# Mutating a minibinder against a HepT-like domain protein

The site on this HepT-like domain-containing protein from Syntrophorhabdus sp. PtaB.Bin047 mixes nonpolar helical surface with glutamate, lysine and arginine side chains. A binder has to cover the former while keeping the charges paired or exposed to water. All structures and effects described here come from computation, not experiment.

Target sequence: MLAPSLDVQIELDRIQKECEKLRRSHELFLAETNTETKEAYGSMMALVLHGVYAGIERVLRDIVRYFDGQLPVGSDWHAKLLVRACNPNPGVREAVISERTAAELGNLRSFSRLVESIYQSSLDFNRVSSMSERALNVVPAVINEIEGFTQSKHGPDL

Starting binder, 64 residues: MITFEEIEEKLKSIKTDEEKLKYLSENIDKLPQRKRVGVIPIALKYMEPASVKKVIDLVLEKLQ

Predicted structure:
């Protein structure tokens, strides 16, 4: 069975770069005292956070499509993707991510959908900041778990 | 020196996100450094989110 390990690593590298942009955006937001400038950093941080989650979801989607042959369907397919990714598919693959990582990604997904409405005046940048902090904490685990999946017993290596 | 109002008027008149990004890359240095992030909310009004990501990259590059 061939795994797309090179393409996945390219996407993980992109996610790591986005995560570093998130860290920088978060630091700039926290340090800023001018109200208008802080809100501009808040908007930037929200968009970068959305990009981090979207990148992770894309990698998980590509892995699941490759091994399982199709993606979840229906209006809740994003949530079903996370459930499928943290469970083995017997005879096909092991779980891609742990249940703990999937739970944190579920929280990011729910919040990331709110950020898609960034034009709404109710976006709370303190909540964006708190969620960014949680994302910064979970992303290394996500990357390590996906790398472990692609490099170990599911790769074309055996 | 350039103002946010001048930037907004220019972005409104430019047709494509590619040309908007080129305009921003050529003119962002005319803003004081701490004000440059202020182009992000303006860009959100007139550019697709994928293009605004490139504006974010520009802003972060210039915030040495």
């Amino acid at each position: 069975m061939l795994a797309p390990s090179l393409d996945v690593q390219i996407e993980l590298d992109r996610i790591q770069k986005e995560c570093e942009k998130l860290r920088r955006s978060h630091e700039l937001f926290l340090a800023e005292t001018n109200t208008e400038t802080k809100e501009a950093y808040g908007s930037m941080m929200a968009l970068v956070l959305h990009g981090v989650y979207a990148g992770i979801e894309r990698v998980l989607r590509d892995i699941v499509r490759y091994f399982d042959g199709q993606l979840p369907v229906g209006s809740d397919w994003h949530a079903k993707l996370l459930v499928r990714a943290c469970n083995p598919n017997p005879g096909v693959r092991e779980a891609v991510i742990s249940e703990r990582t999937a739970a944190e990604l579920g929280n990011l997904r729910s919040f990331s959908r709110l950020v898609e409405s960034i034009y709404q005046s109710s976006l709370d940048f303190n909540r964006v900041s708190s969620m960014s902090e949680r994302a910064l904490n979970v992303v290394p685990a996500v990357i390590n778990e996906i790398e472990g999946f692609t490099q170990s017993k599911h790769g074309p290596d055996l | 020196m350039i103002t946010f109002e001048e930037i907004e008027e220019k972005l409104k008149s430019i047709k494509t996100d590619e040309e908007k990004l080129k305009y921003l890359s050529e003119n962002i240095d005319k803003l004081p450094q701490r004000k440059r992030v202020g182009v992000i909310p303006i860009a959100l009004k007139y550019m697709e989110p994928a293009s605004v990501k490139k504006v974010i990259d520009l802003v972060l590059e210039k915030l040495q």

Initially, binder helices 3 and 4 lie against target A40, Y41, M44, L47 and V48. Binder R34 and D57 form salt bridges with target E32 and K21, respectively. Each step mutates the working design, the best one so far, and is compared with it.

## L63M

L63M, at the end of binder helix 4, leaves predicted affinity about the same. The leucine only grazes target R24, L28 and Y41, whereas methionine rests on L28, and binder V59 gains contact with target M44. The added packing brings no clear benefit, and L63 stays.

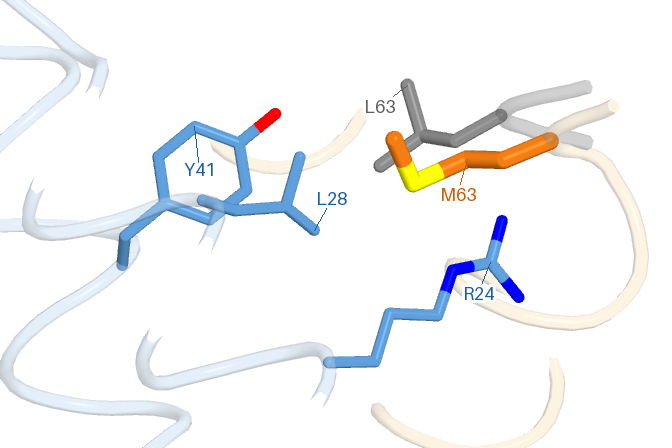
L63M beside target R24, L28 and Y41, with the old side chain gray, the new one orange and target residues blue. These views use one predicted model apiece and draw its polar contacts as dashes; some don't hold up in repeat predictions, and the text doesn't count them.

## K45L

With K45L in helix 3, the modelled interface deteriorates. The lysine merely brushes target Y119, and leucine finds no lasting partner. So small a contact change hardly explains the result, though an exposed position may suit a charged side chain better. K45 is retained.

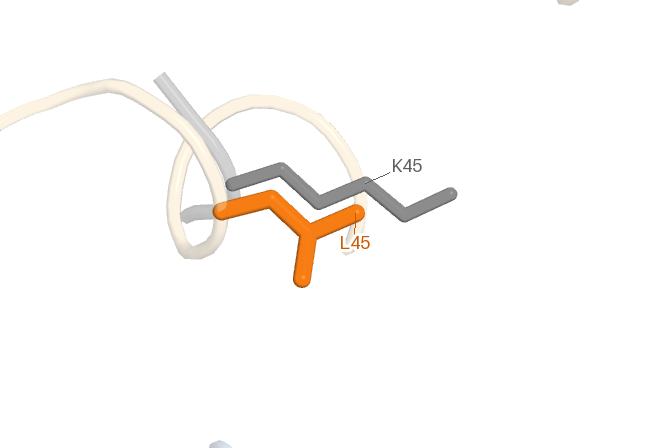
K45L, with no target residue near enough to be drawn.

## K53R

K53R in helix 4 raises predicted affinity. Lysine makes no persistent contact, while arginine lies against target L47. Its longer reach and flat guanidinium group probably let it cover the edge of the nonpolar patch while keeping its charge in water. R53 enters the working design.

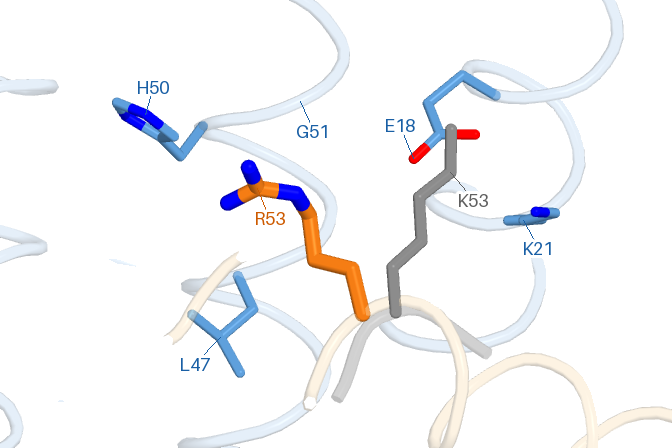
K53R with target E18, K21, L47, H50 and G51.

## L44E/L60E

For L44E/L60E, in helices 3 and 4, the predicted effect is strongly negative, and the binder can no longer be placed with confidence. Binder L44 had covered target L47, I118 and Y119, and L60 had covered target K21 and M44. Carboxylates are costly to dehydrate against such surfaces, a likely cause, but this step cannot divide the blame. Both mutations are dropped.

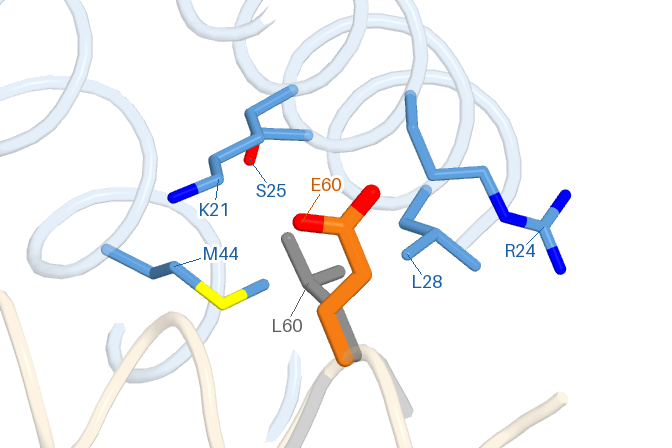
L60E, with the variant laid onto the earlier design's pose, near target K21, R24, L28 and M44.

## L60Y

The modelled interface improves with L60Y. Tyrosine keeps the leucine's contacts with target K21 and M44 and extends to R24. An aromatic ring plausibly suits this boundary because it can lie along both methionine and the hydrocarbon stems of basic residues. Binder L63 also settles on target L28, while binder V37 loses target M44. Y60 is carried forward.

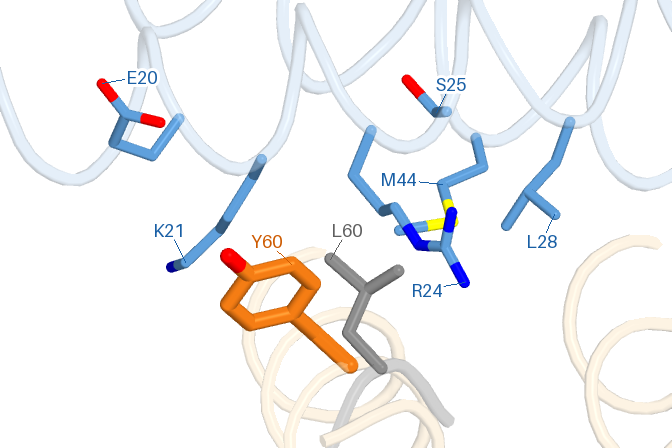
L60Y among target E20, K21, R24, L28 and M44.

## Y60E

Y60E makes predicted affinity fall sharply. Glutamate still touches target K21 but gives up R24 and M44, and it forms no salt bridge with either basic neighbor. Together with the leucine and tyrosine results, this suggests that the position needs nonpolar bulk more than a complementary charge. Y60 remains.

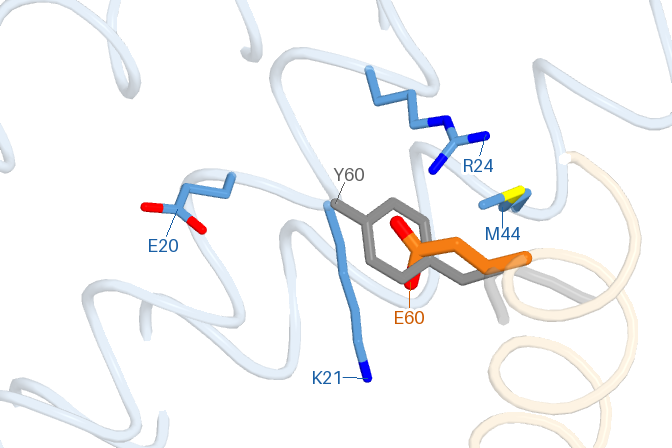
Y60E with target E20, K21, R24 and M44.

## L63K

L63K has a large negative predicted effect. Leucine had been resting on target L28, and lysine holds no stable contact. Binder R34 also loses its salt bridge to target E32, although binder R53 regains a contact with target L47. Since methionine was tolerated, this helix end appears to need a nonpolar residue. The mutation is discarded.

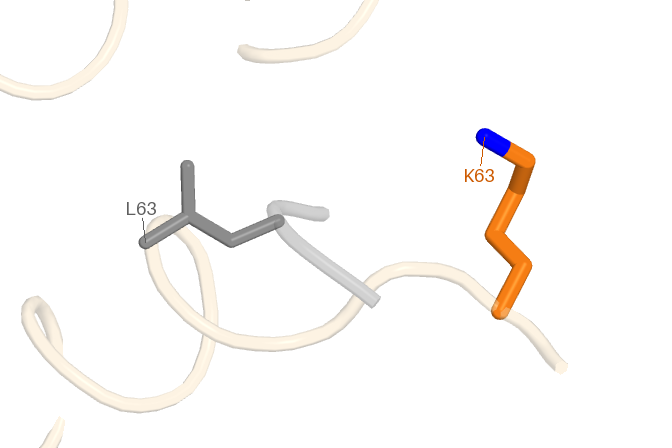
L63K, with the old binder laid onto the new pose and no target residue close enough to show.

## L44Q

Predicted affinity is essentially unchanged by L44Q. Binder L44 contacts target L47 and Y119, whereas glutamine keeps only L47. A neutral polar group is therefore acceptable in the model, perhaps because the position is partly open to water. The working design keeps L44.

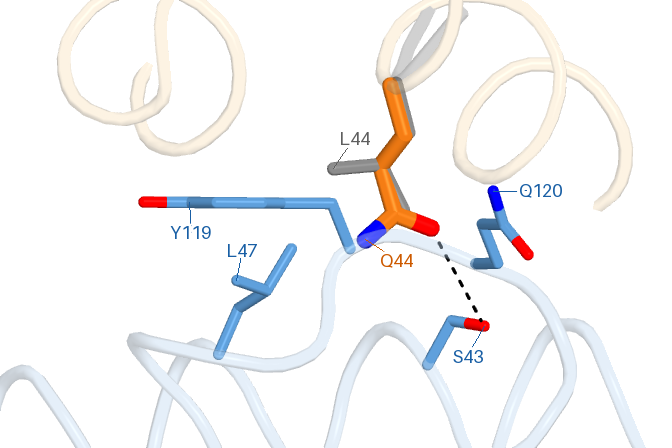
L44Q near target S43, L47, Y119 and Q120.

## I40R

With I40R in helix 3, the modelled interface deteriorates severely and no reliable binding arrangement emerges. Isoleucine had sat against target M44, in the middle of the nonpolar patch. A long, charged side chain probably finds neither room nor solvation there. I40 stays.

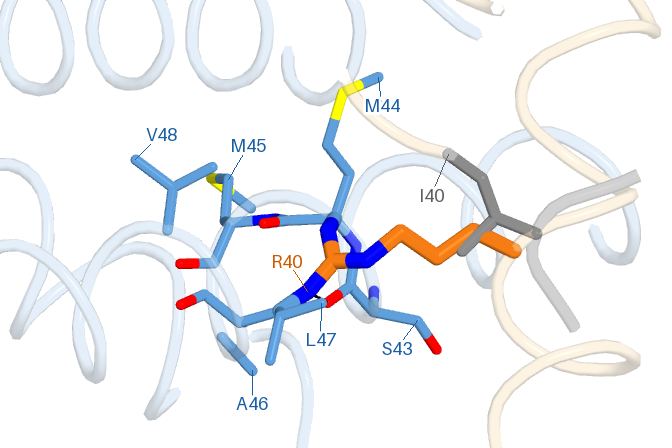
I40R with target S43, M44, L47 and V48.

## R34F/L44F

R34F/L44F, both in helix 3, lowers predicted affinity greatly. The salt bridge from binder R34 to target E32 disappears, and F34 only skims target T37. Binder F44 keeps the leucine's partners, target L47 and Y119. The lost ion pair is the more visible explanation, but a poor fit of the ring at 44 cannot be excluded. Neither mutation is kept.

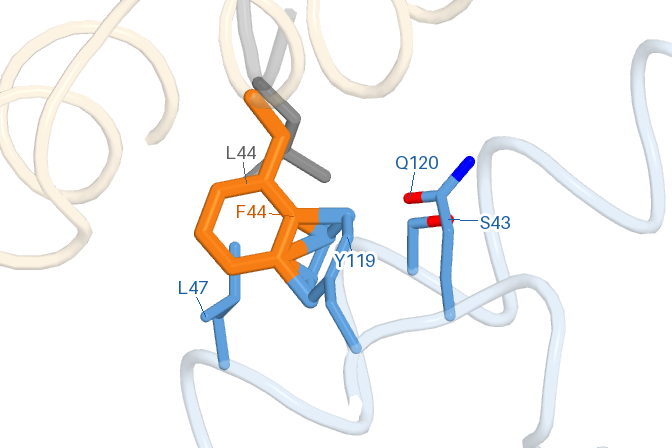
L44F beside target S43, L47, Y119 and Q120.

## I40T

The predicted effect of I40T is strongly negative. Threonine still contacts target M44, which binder V37 and V59 now also reach. Binder Y60 exchanges its packing on target R24 for a hydrogen bond to the K21 backbone, and binder I56 loses target V48. A smaller side chain bearing a hydroxyl may cover the methionine poorly and shift the helices. I40 is retained.

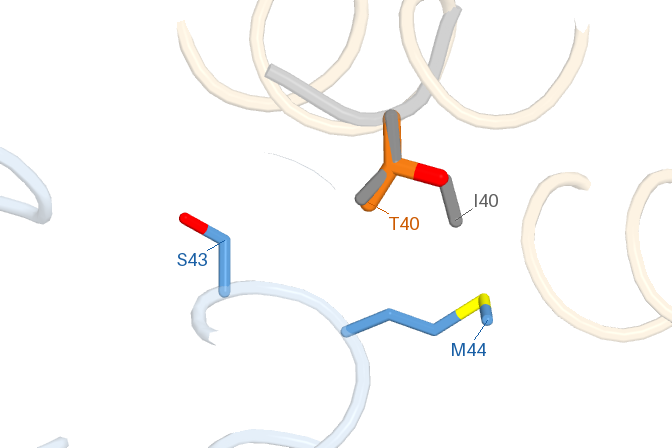
I40T next to target S43 and M44.

## L44I/P49L

Predicted affinity rises with L44I/P49L. Binder I44 keeps target L47 and Y119, and adds packing and a backbone hydrogen bond with Q120. In helix 4, proline had no regular partner, whereas L49 reaches target L47, H50 and Y119. Binder M47, in the intervening loop, gains a backbone hydrogen bond to target Y119.

The pair appears to extend the interface over the target's loop, although neither mutation is tested alone. Both join the working design.

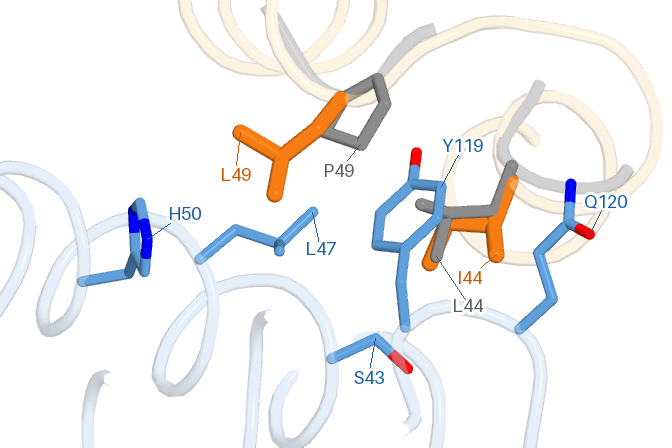
L44I/P49L with target S43, L47, H50, Y119 and Q120.

## V37T

V37T in helix 3 causes a steep fall in predicted affinity. Valine covers target A40 and Y41, but threonine retains only Y41. Binder L63 loses target L28, and new contacts from binder L49 and R53 to target E116 and L47, respectively, do not compensate. The two side chains are similar in shape, so the likely cost is a hydroxyl on a nonpolar surface. V37 stays.

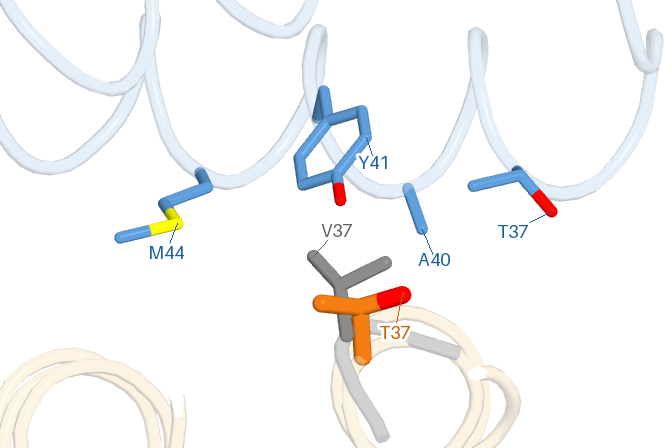
V37T against target T37, A40, Y41 and M44.

## K15E

K15E has a neutral predicted effect. This binder loop position makes no sustained contact with the target as either lysine or glutamate, which is consistent with the indifference to charge reversal. The working design is unchanged.

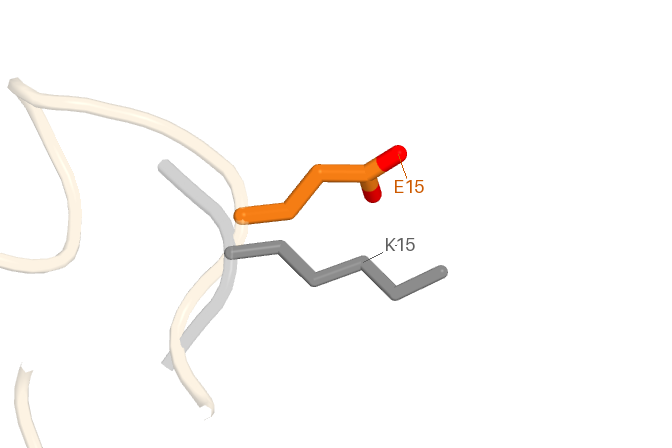
K15E, with no target residue within drawing range.

## I40V/K45Y

Under I40V/K45Y, the modelled interface deteriorates. Valine still touches target M44, while tyrosine loses the lysine's faint contact with target Q120. Binder M47 loses its hydrogen bond to target Y119, and binder L49 and V52 lose target H50 and L47, respectively.

Binder V37 and V59 gain target M44, and Y60 gains a backbone hydrogen bond with target R24, suggesting a shifted fit. Both positions were sensitive in earlier steps, so either mutation could be responsible. The pair is set aside.

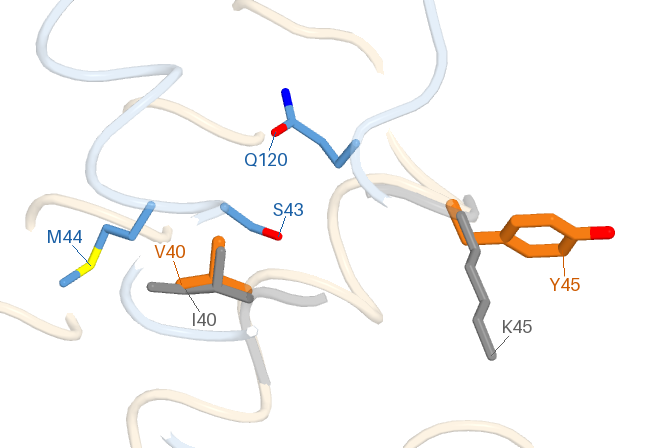
I40V/K45Y near target S43, M44 and Q120.

## V37P/D57L

V37P/D57L has a severely negative predicted effect, leaving the binder's placement uncertain. Binder V37 had covered target A40 and Y41, and proline may distort helix 3. In helix 4, leucine cannot reproduce the salt bridge from D57 to target K21, although it removes a negative charge near target E18. The contributions cannot be separated, and both mutations are dropped.

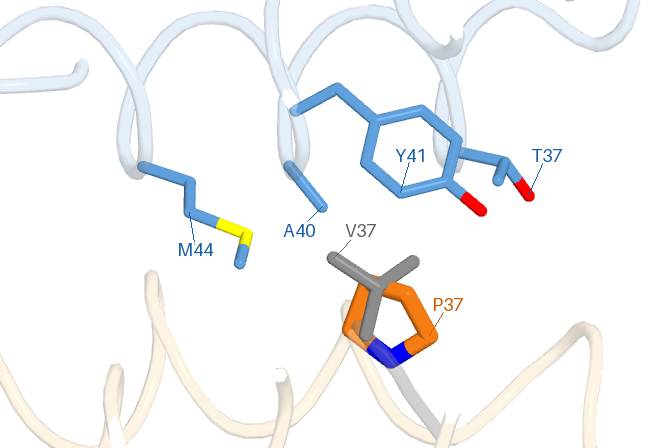
V37P with target T37, A40, Y41 and M44.

## F4Y

With F4Y in helix 1, the modelled interface holds steady. Neither ring engages the target, so the added hydroxyl presumably has little to influence. F4 remains.

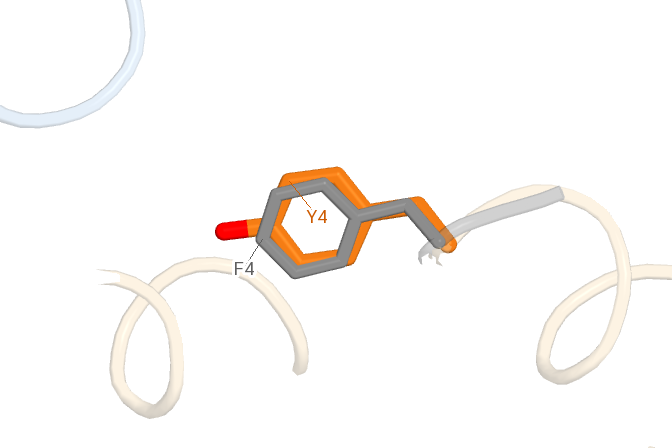
F4Y, with no target residue close enough to appear.

## L63M

L63M, now on the updated working design, again barely moves predicted affinity. Leucine contacts target L28, whereas methionine turns to target M44. One nonpolar contact seems to substitute for the other, and L63 is kept.

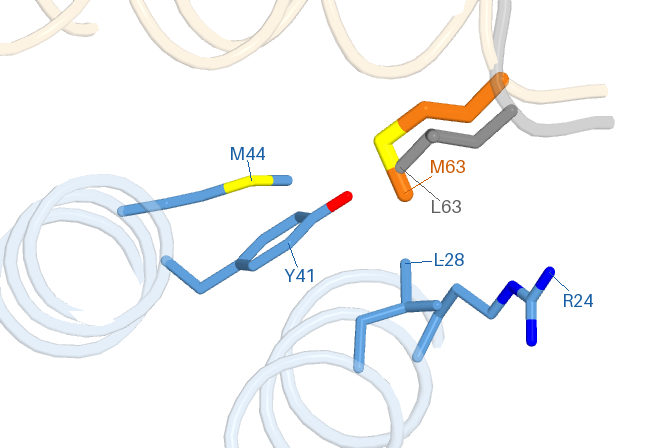
L63M among target R24, L28, Y41 and M44.

## I44M

I44M leaves predicted affinity at about the same level. Methionine retains target L47 and Y119 but loses the packing and backbone hydrogen bond with Q120, while binder R53 gains target G51. The Q120 contacts thus look dispensable, which hints that L49 matters more to the earlier paired gain. I44 stays.

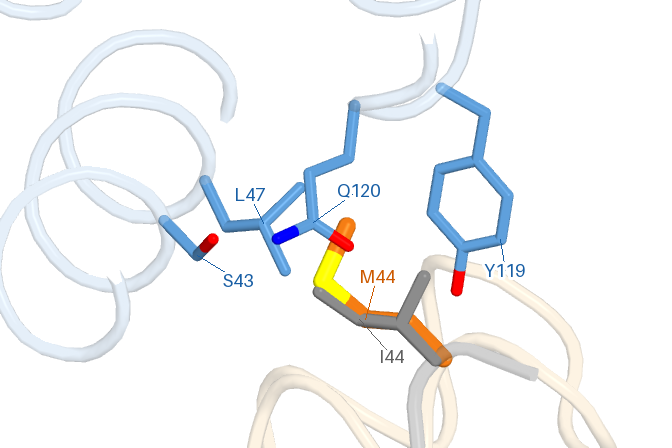
I44M beside target S43, L47, Y119 and Q120.

## The resulting design

The best design overall carries L44I/P49L/K53R/L60Y. Its modelled interface is far better than that of the starting binder and is predicted with confidence.

Final binder: MITFEEIEEKLKSIKTDEEKLKYLSENIDKLPQRKRVGVIPIAIKYMELASVRKVIDLVYEKLQ

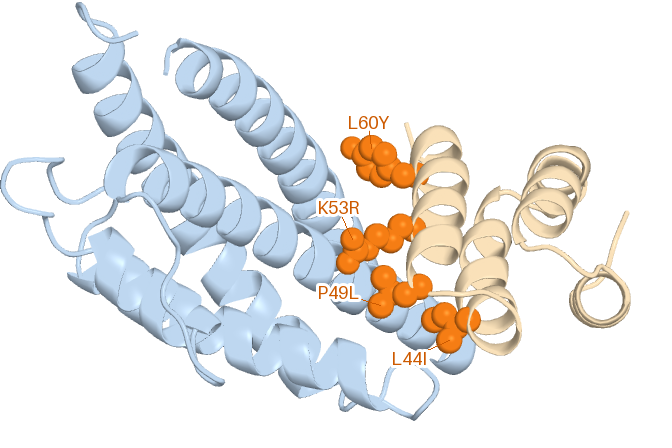
The final complex, with the target pale blue, the binder pale orange and the side chains that differ from the start as orange spheres.

## What this target wants from a binder

The predictions favor nonpolar coverage of target A40, Y41, M44 and L47, supplied by binder V37, I40, P41, V52 and I56. Valine at 37 and isoleucine at 40 appear especially demanding, since even threonine is strongly disfavored at each. P41, V52 and I56 were not varied, so their roles rest on contacts alone.

Around this center, the models prefer tyrosine at binder position 60, spanning target K21, R24 and M44, and leucine or methionine at 63. The I44/L49 pair extends coverage to target H50 and Y119, with position 44 also accepting methionine and, in an earlier design, glutamine. Arginine is favored over lysine at 53, where it ultimately hydrogen-bonds to target H50.

The salt bridges from binder R34 to target E32 and from binder D57 to target K21 seem worth preserving, although each is replaced only alongside another mutation. Binder K45 is also preferred, despite its minimal contact. The predictions argue most clearly against hydroxyls at 37 and 40 and against the charges tried at 40, 60 and 63, even where an opposite charge lies nearby on the target.